The target is a gamma-glutamylaminecyclotransferase-like protein from Veneridae.

Target sequence: MAETLYMVFMYGTLKKGQPNEYFMNSLPCVEFLGLAETCKKYPLIINRDQWNLPMLLNREEKGKAVKGEVYQVNDDSLKELDRFEGHPEFYERTEIEVELIKDSKVVRCWTYFIKDFKEDVQQEYLSHYDSTGDHGLEYDQRENDEHPSQS

Starting minibinder sequence: SEAERVLEILERAADPASEGRSARPSLRELEALGLPTEEETKDYIRSIRNRVVKHRAKLAWARYFIALANQ

Structure prediction before any mutation:
Amino acid sequence: MAETLYMVFMYGTLKKGQPNEYFMNSLPCVEFLGLAETCKKYPLIINRDQWNLPMLLNREEKGKAVKGEVYQVNDDSLKELDRFEGHPEFYERTEIEVELIKDSKVVRCWTYFIKDFKEDVQQEYLSHYDSTGDHGLEYDQRENDEHPSQS
Amino acid sequence: SEAERVLEILERAADPASEGRSARPSLRELEALGLPTEEETKDYIRSIRNRVVKHRAKLAWARYFIALANQ
């Protein structure tokens, strides 16, 4: 039987070169399809109070068009992503439209929006996340990945 | 494992389908883990060695903190 495949849009720490890329590489069935930008605007912010975690808010047409990466995954890989992102408790997976940079094709992708975050002050909205970008809010990744020689 | 137990407590507290006391860890649960302050809780989460468990604990705490701030 044909395996169902899903497109997912990653905007944060799971992207190539970002702190949690290792998890994307660990997925049992994943293919990078290319760079993309959201068709609509969404707020992408860095939560300074919680690990400098990048968060995407489901506030359509607020913020900017968000740059990210599109992957194709099977059902098992999507389940692993949901578990990693704490869906549905912490992030809510929602379909959006993104435009692939390579060929300008619009595709529907799942992405992860933070649930119930209340904006009470206008924050800097990003179009692109880079943990080591010039914002100075590097993701808190003092990680020992079960290797005792790192701090 | 203790790290997985911490994650379970935080995930339960952050679950929006949970209501009342089941949505938040009890004071006894936090005290049993020795996590009485935000800073101490964050330091404990940073000490978790399994990267996947640590990441999920970070998200659970972020959600829990957001819920606290919304009260």
């Amino acid at each position: 039987m044909a395996e169902t495949l899903y497109m997912v849009f990653m905007y944060g720490t799971l992207k190539k070169g970002q702190p949690n890329e290792y998890f994307m590489n660990s997925l049992p069935c994943v293919e990078f399809l290319g760079l993309a930008e959201t068709c609509k605007k969404y707020p992408l912010i860095i939560n300074r109070d919680q690990w400098n975690l990048p968060m995407l808010l489901n506030r359509e047409e607020k913020g900017k068009a968000v740059k990210g990466e599109v992957y194709q995954v099977n059902d098992d890989s999507l389940k692993e992503l949901d578990r990693f992102e704490g869906h549905p408790e912490f992030y809510e997976r929602t379909e959006i439209e993104v435009e692939l940079i390579k060929d300008s094709k619009v595709v529907r992708c799942w992405t992860y929006f933070i649930k119930d975050f209340k904006e009470d002050v206008q924050q800097e909205y990003l179009s692109h996340y880079d943990s080591t970008g010039d914002h100075g809010l590097e993701y808190d990744q003092r990680e020992n990945d079960e290797h005792p020689s790192q701090s | 494992s203790e790290a997985e137990r911490v994650l379970e407590i935080l995930e339960r507290a952050a679950d929006p389908a949970s209501e009342g006391r089941s949505a938040r860890p009890s004071l006894r649960e936090l005290e049993a883990l020795g996590l009485p302050t935000e800073e101490e809780t964050k330091d404990y989460i940073r000490s978790i060695r399994n990267r996947v468990v640590k990441h999920r604990a970070k998200l659970a705490w972020a959600r829990y903190f957001i819920a606290l701030a919304n009260q």

All structures and changes in binding described here are computational predictions, not laboratory measurements.

## Mutant 1: F65E

In the starting design, which serves as the first reference, Phe65 on binder helix 4 rests against target Gln50. F65E is predicted to destabilize the complex severely. The mutant cannot be placed reliably on the target, so its contacts are unknown. Exchanging an aromatic ring for a carboxylate may remove useful packing surface.

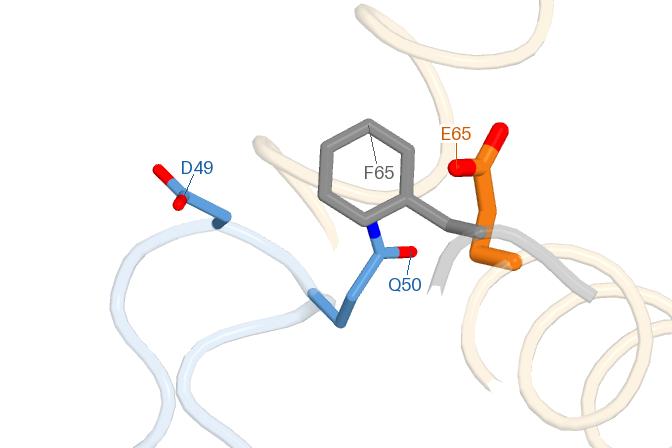
F65E overlaid on the reference pose near target Asp49 and Gln50, with the old side chain in gray, the new one in orange and target residues in blue. Throughout, dashed lines are the polar contacts of just the one model drawn; only those that persist from model to model count as bonds in the text.

## Mutant 2: F65N

F65N puts a small, neutral amide in place of the same ring beside target Gln50. Predicted affinity again decreases sharply, and no dependable binding mode emerges. Because asparagine is uncharged, loss of the large hydrophobic ring is a likelier common cause than the charge of glutamate.

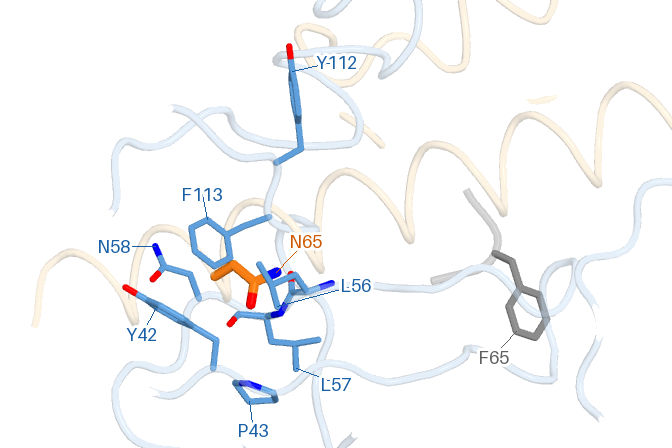
F65N overlaid on the reference pose, with target residues including Tyr42, Leu56 and Tyr112.

## Mutant 3: K58W

Binder Lys58, on helix 4, lies against target Trp51, hydrogen-bonds to it through its own backbone, and also bonds to the backbone of target Asp140. The replacement K58W is expected to reduce affinity greatly. The resulting arrangement is too uncertain to interpret, but a bulky indole probably cannot reproduce the way lysine combines slender packing with a polar tip.

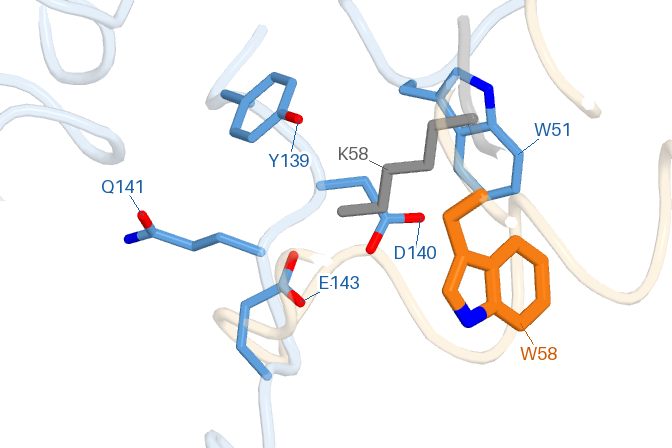
K58W overlaid on the reference pose, with target Trp51, Tyr139 and Asp140.

## Mutant 4: R51P

R51P alters the start of binder helix 4, where arginine contacts target Tyr22 and Asp145. Predicted affinity increases, and this mutant becomes the reference. Pro51 keeps the contact with Tyr22 and gives up Asp145, while binder Arg46 gains packing against target Arg142. Proline is often well tolerated at the beginning of a helix, and here it may stiffen the backbone while offering a nonpolar ring to the tyrosine.

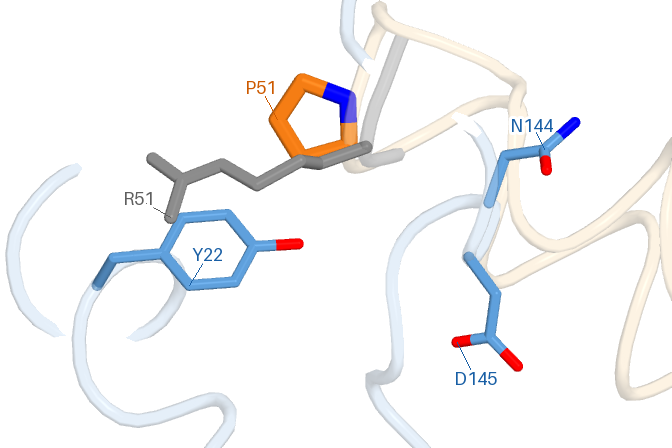
R51P with target Tyr22, Asn144 and Asp145.

## Mutant 5: K58Y

K58Y introduces a phenol where binder Lys58 engages target Trp51 and the Asp140 backbone. The replacement is predicted to destabilize the complex strongly. Tyr58 touches both residues and hydrogen-bonds to Asp140, but the original backbone hydrogen bonds are gone. Binder Val52 and Leu59 also lose packing with target Phe23 and Leu53, respectively, while binder Lys54 shifts its salt bridge from target Glu143 to Asp140. Together with K58W, this suggests that an aromatic ring here disturbs the seating of helix 4.

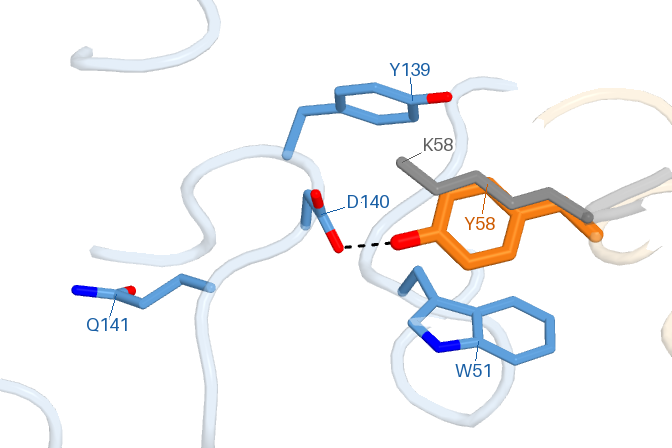
K58Y with target Trp51, Tyr139, Asp140 and Gln141.

## Mutant 6: L59Q

Leu59, in the middle of binder helix 4, sits among target Leu53, Glu85 and Phe90. With L59Q, predicted affinity is essentially unchanged, and the reference is retained. Gln59 stays against Phe90 and hydrogen-bonds to the backbone of target Phe84 and Gly86, while binder Pro51 and Val52 lose their packing with target Tyr22 and Phe23. The new polar bonds may roughly offset the lost nonpolar contact.

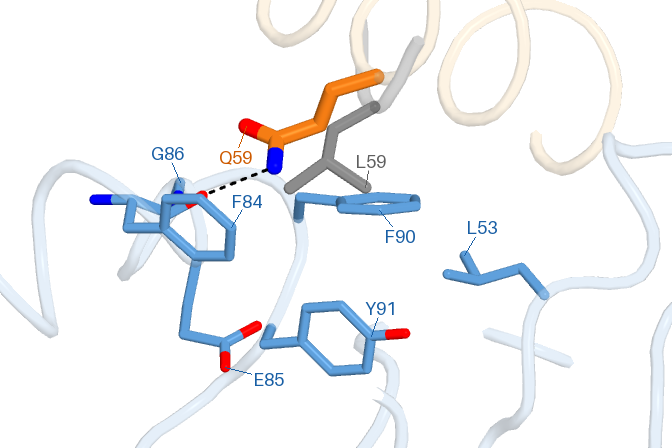
L59Q with target Leu53, Phe84, Gly86 and Phe90.

## Mutant 7: I66R

I66R places a long, charged side chain late in binder helix 4, where isoleucine meets target Ile114 and Phe117. It is expected to reduce affinity. Arg66 only grazes these residues, and the interface also loses the hydrogen bond from binder Lys42 to target Asp49 and the salt bridge from binder Lys54 to target Glu143. This hydrophobic patch appears better suited to a compact, nonpolar partner.

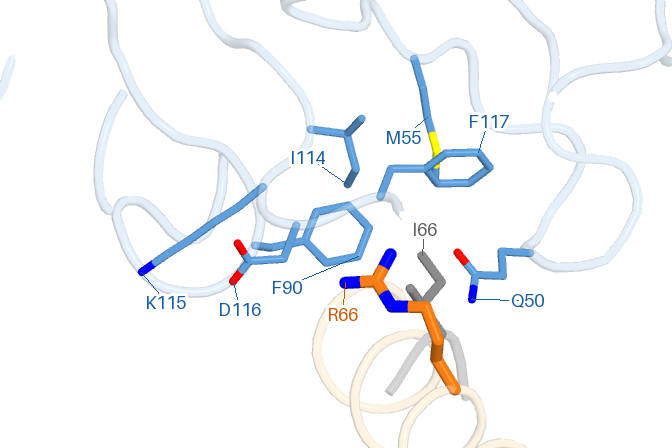
I66R with target residues including Gln50, Ile114, Lys115 and Phe117.

## Mutant 8: A69V

Near the end of helix 4, binder Ala69 makes only marginal contact with target Glu119. A69V has no appreciable effect on predicted affinity and is not carried forward. Valine reaches Glu119 more fully, but packing is lost between binder Trp61 and target Trp51, and between binder Arg63 and target Glu89. Added nonpolar bulk beside an acidic side chain probably offers little.

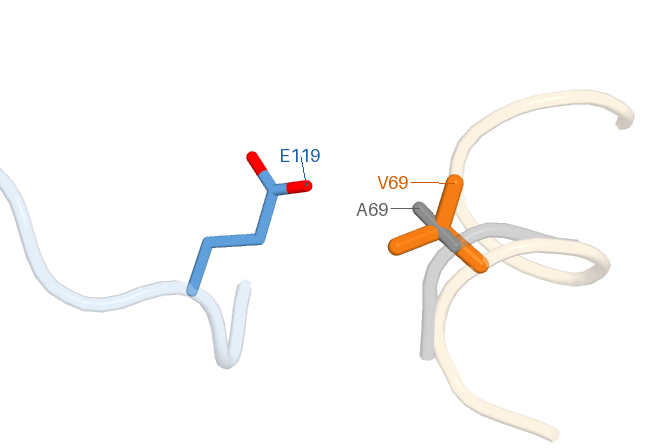
A69V with target Glu119.

## Mutant 9: W61L

Trp61 on binder helix 4 hydrogen-bonds to target Gln50 and leans on target Trp51. W61L, which substitutes a smaller aliphatic side chain, is expected to enhance affinity and joins R51P in the reference. Leu61 only brushes those target residues, so the contacts do not explain the gain. One possibility is that leucine, a good helix former, lets its neighbors settle more easily than the indole does.

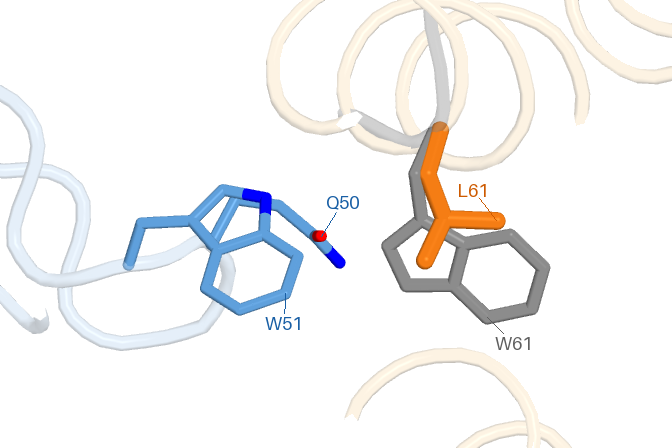
W61L with target Gln50 and Trp51.

## Mutant 10: N50D

N50D adds a negative charge to the binder loop before helix 4, where asparagine lightly touches target Ser151. Predicted affinity decreases. Asp50 has no persistent partner, and binder Arg63 trades packing with target Glu89 for a hydrogen bond to the backbone of target Lys115. Repulsion from nearby target Glu146 is conceivable, although the contacts establish no clear cause.

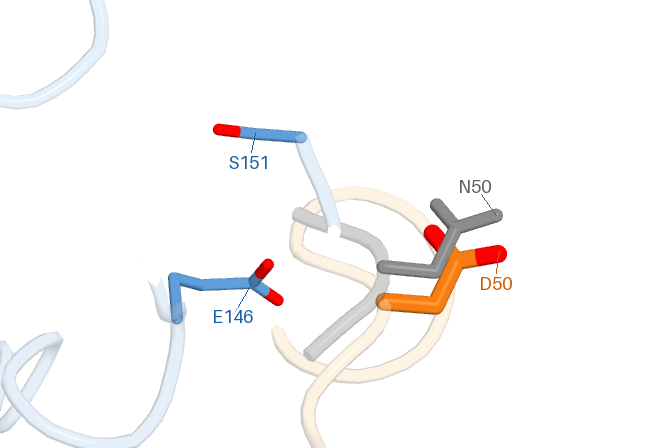
N50D with target Glu146 and Ser151.

## Mutant 11: A13L

Ala13 lies on binder helix 1 and has no lasting contact with the target. A13L is predicted to stabilize the complex, and the reference now carries it along with R51P and W61L. Leu13 likewise stays clear of the target, although the backbone of binder Asn70 gains a hydrogen bond to target Lys118. The benefit is presumably indirect, perhaps arising from better packing within the binder.

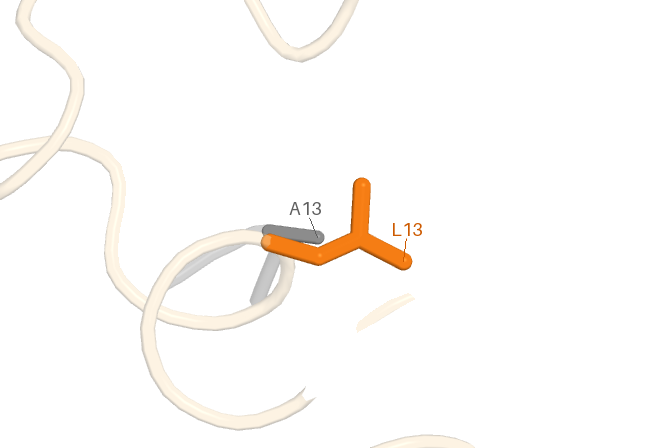
A13L, with no target residue near enough to be drawn.

## Mutant 12: E40D

E40D shortens an acidic side chain on binder helix 3 that does not steadily engage the target. The predicted stability of the complex stays about the same, so Glu40 is kept. Asp40 also finds no partner, and binder Arg56 loses packing with target Arg83. Preserving the charge at a position outside the interface probably changes little that matters.

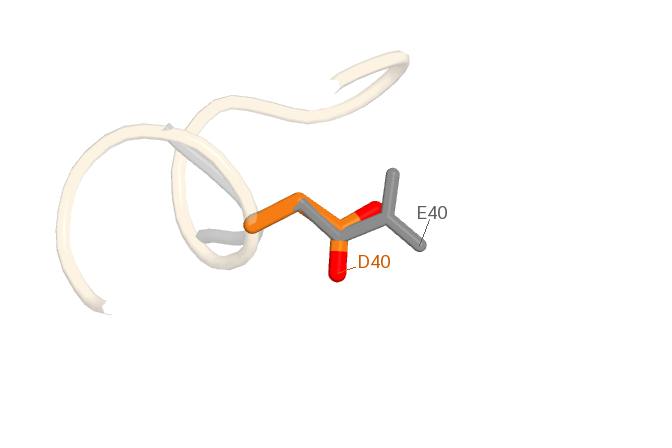
E40D, with no target residue within drawing range.

## Mutant 13: R63Y

Binder Arg63, on helix 4, runs alongside target Glu89 and Phe90. R63Y is expected to reduce affinity. Tyr63 contacts target Phe90 and Lys115 and hydrogen-bonds to target Asp116, and binder Ala14 and Arg46 gain contacts too. However, binder Ala62 and Ile66 lose their packing against Phe90, and the backbone bond from binder Asn70 to target Lys118 disappears. The ring may disrupt the fit around Phe90, and removing a positive charge beside Glu89 could add to the cost.

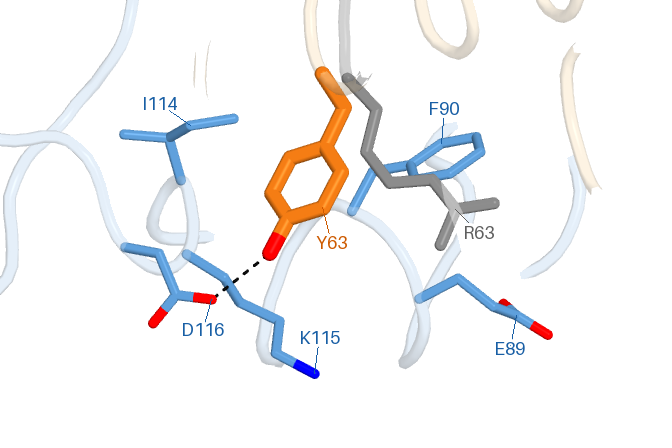
R63Y with target Glu89, Phe90, Lys115 and Asp116.

## Mutant 14: K54Q

K54Q neutralizes a lysine on binder helix 4 that forms a salt bridge with target Glu143. Predicted affinity holds roughly level, and the reference stands. Gln54 makes only glancing contact with target Gln141 and Arg142. Binder Arg46 no longer lies against Arg142, and binder Lys58 loses a hydrogen bond to target Tyr139. The salt bridge seems dispensable, or its loss may be balanced by less repulsion between the arginines.

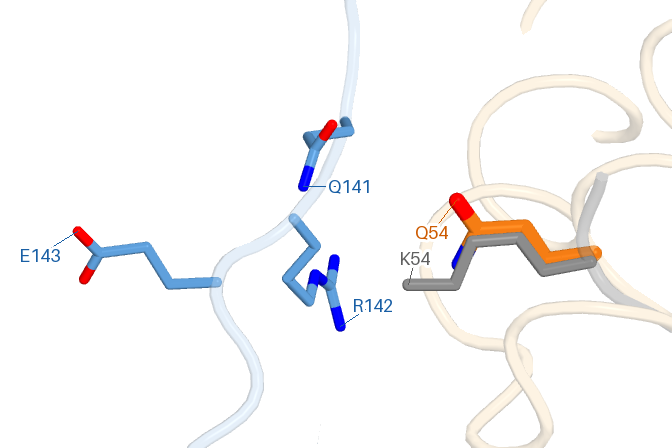
K54Q with target Gln141, Arg142 and Glu143.

## Mutant 15: D43S

Asp43 on binder helix 3 uses its backbone to hydrogen-bond with target Asn144. D43S is predicted neither to stabilize nor to destabilize the complex noticeably, and is not adopted. Ser43 makes no consistent target contact, and binder Arg56 parts from the similarly charged target Arg83. The bond to Asn144 therefore appears to contribute little.

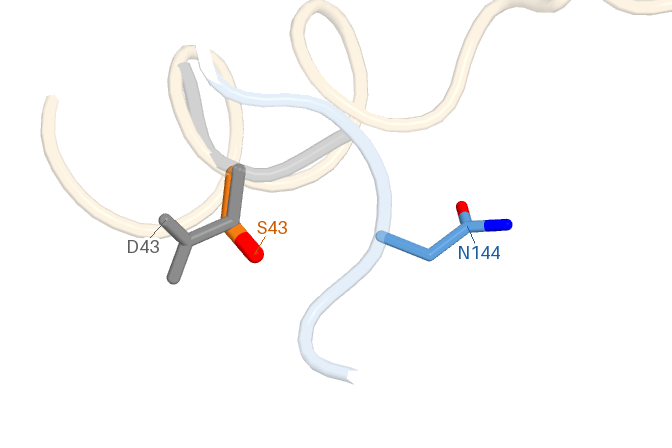
D43S with target Asn144.

## Mutant 16: K54N

K54N puts a short amide in place of the binder lysine paired with target Glu143. Affinity is expected to remain similar, and Lys54 stays in the reference. Asn54 rests against target Arg142, while binder Arg46 exchanges its contact with Arg142 for new ones with target Asp140 and Glu143. As with K54Q, this target loop seems able to accept alternative contacts without the salt bridge.

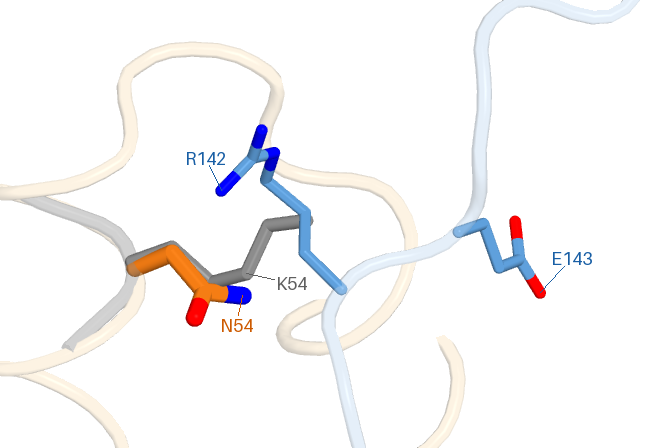
K54N with target Arg142 and Glu143.

## Mutant 17: E38S

Glu38 on binder helix 3 just reaches target Asp49 and Gln50. E38S leaves predicted affinity about where it is and is not retained. Ser38 has no regular target partner, binder Ala69 gains contact with target Glu119, and binder Asn70 loses its own backbone's bond to target Lys118. Any repulsion between Glu38 and Asp49 is probably too weak for its removal to matter.

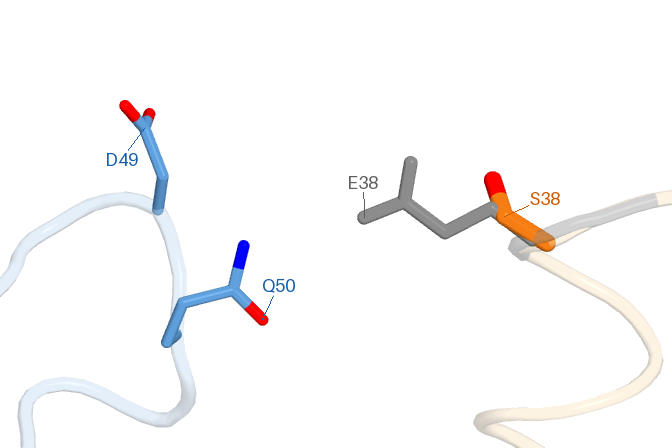
E38S with target Asp49 and Gln50.

## Final design and target preferences

The best design combines A13L, R51P and W61L, and its predicted affinity is far higher than that of the starting design.

Final sequence: SEAERVLEILERLADPASEGRSARPSLRELEALGLPTEEETKDYIRSIRNPVVKHRAKLALARYFIALANQ

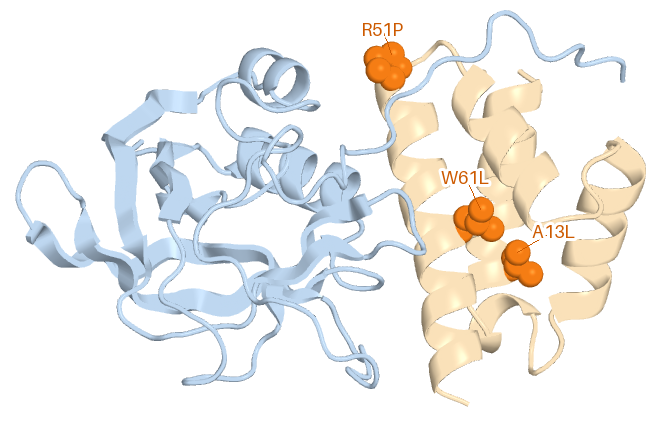
The whole final complex, with the target in pale blue, the binder in pale orange and the side chains changed by A13L, R51P and W61L as orange spheres.

The predictions favor an interface carried by binder helix 4 and supported by helix 3. From helix 3, Lys42, Ile45 and Arg46 gather around target Trp51, and Arg46 forms a salt bridge with target Asp140. On helix 4, Val52 meets target Phe23, His55 engages target Phe84, and Asn70 bonds to the backbone of target Asp116 and Lys118. These roles rest on modelled contacts alone, since none of these positions is varied.

Among the binder positions tested, the strongest predicted preferences are for lysine at 58, beside target Trp51 and Asp140, and phenylalanine at 65, against target Gln50. The predictions also favor nonpolar isoleucine at 66 near target Phe90 and Phe117, arginine at 63 beside target Glu89 and Phe90, and proline at 51 against target Tyr22. Leucine is preferred at 13 and 61 despite little or no direct contact. Position 59 accepts leucine or glutamine, position 54 accepts lysine or a neutral amide, and positions 38, 40, 43 and 69 tolerate the replacements tried.

For high predicted affinity, the binder features to avoid are aromatic rings at 58, tyrosine at 63, acidic or small polar residues at 65, arginine at 66 and aspartate at 50.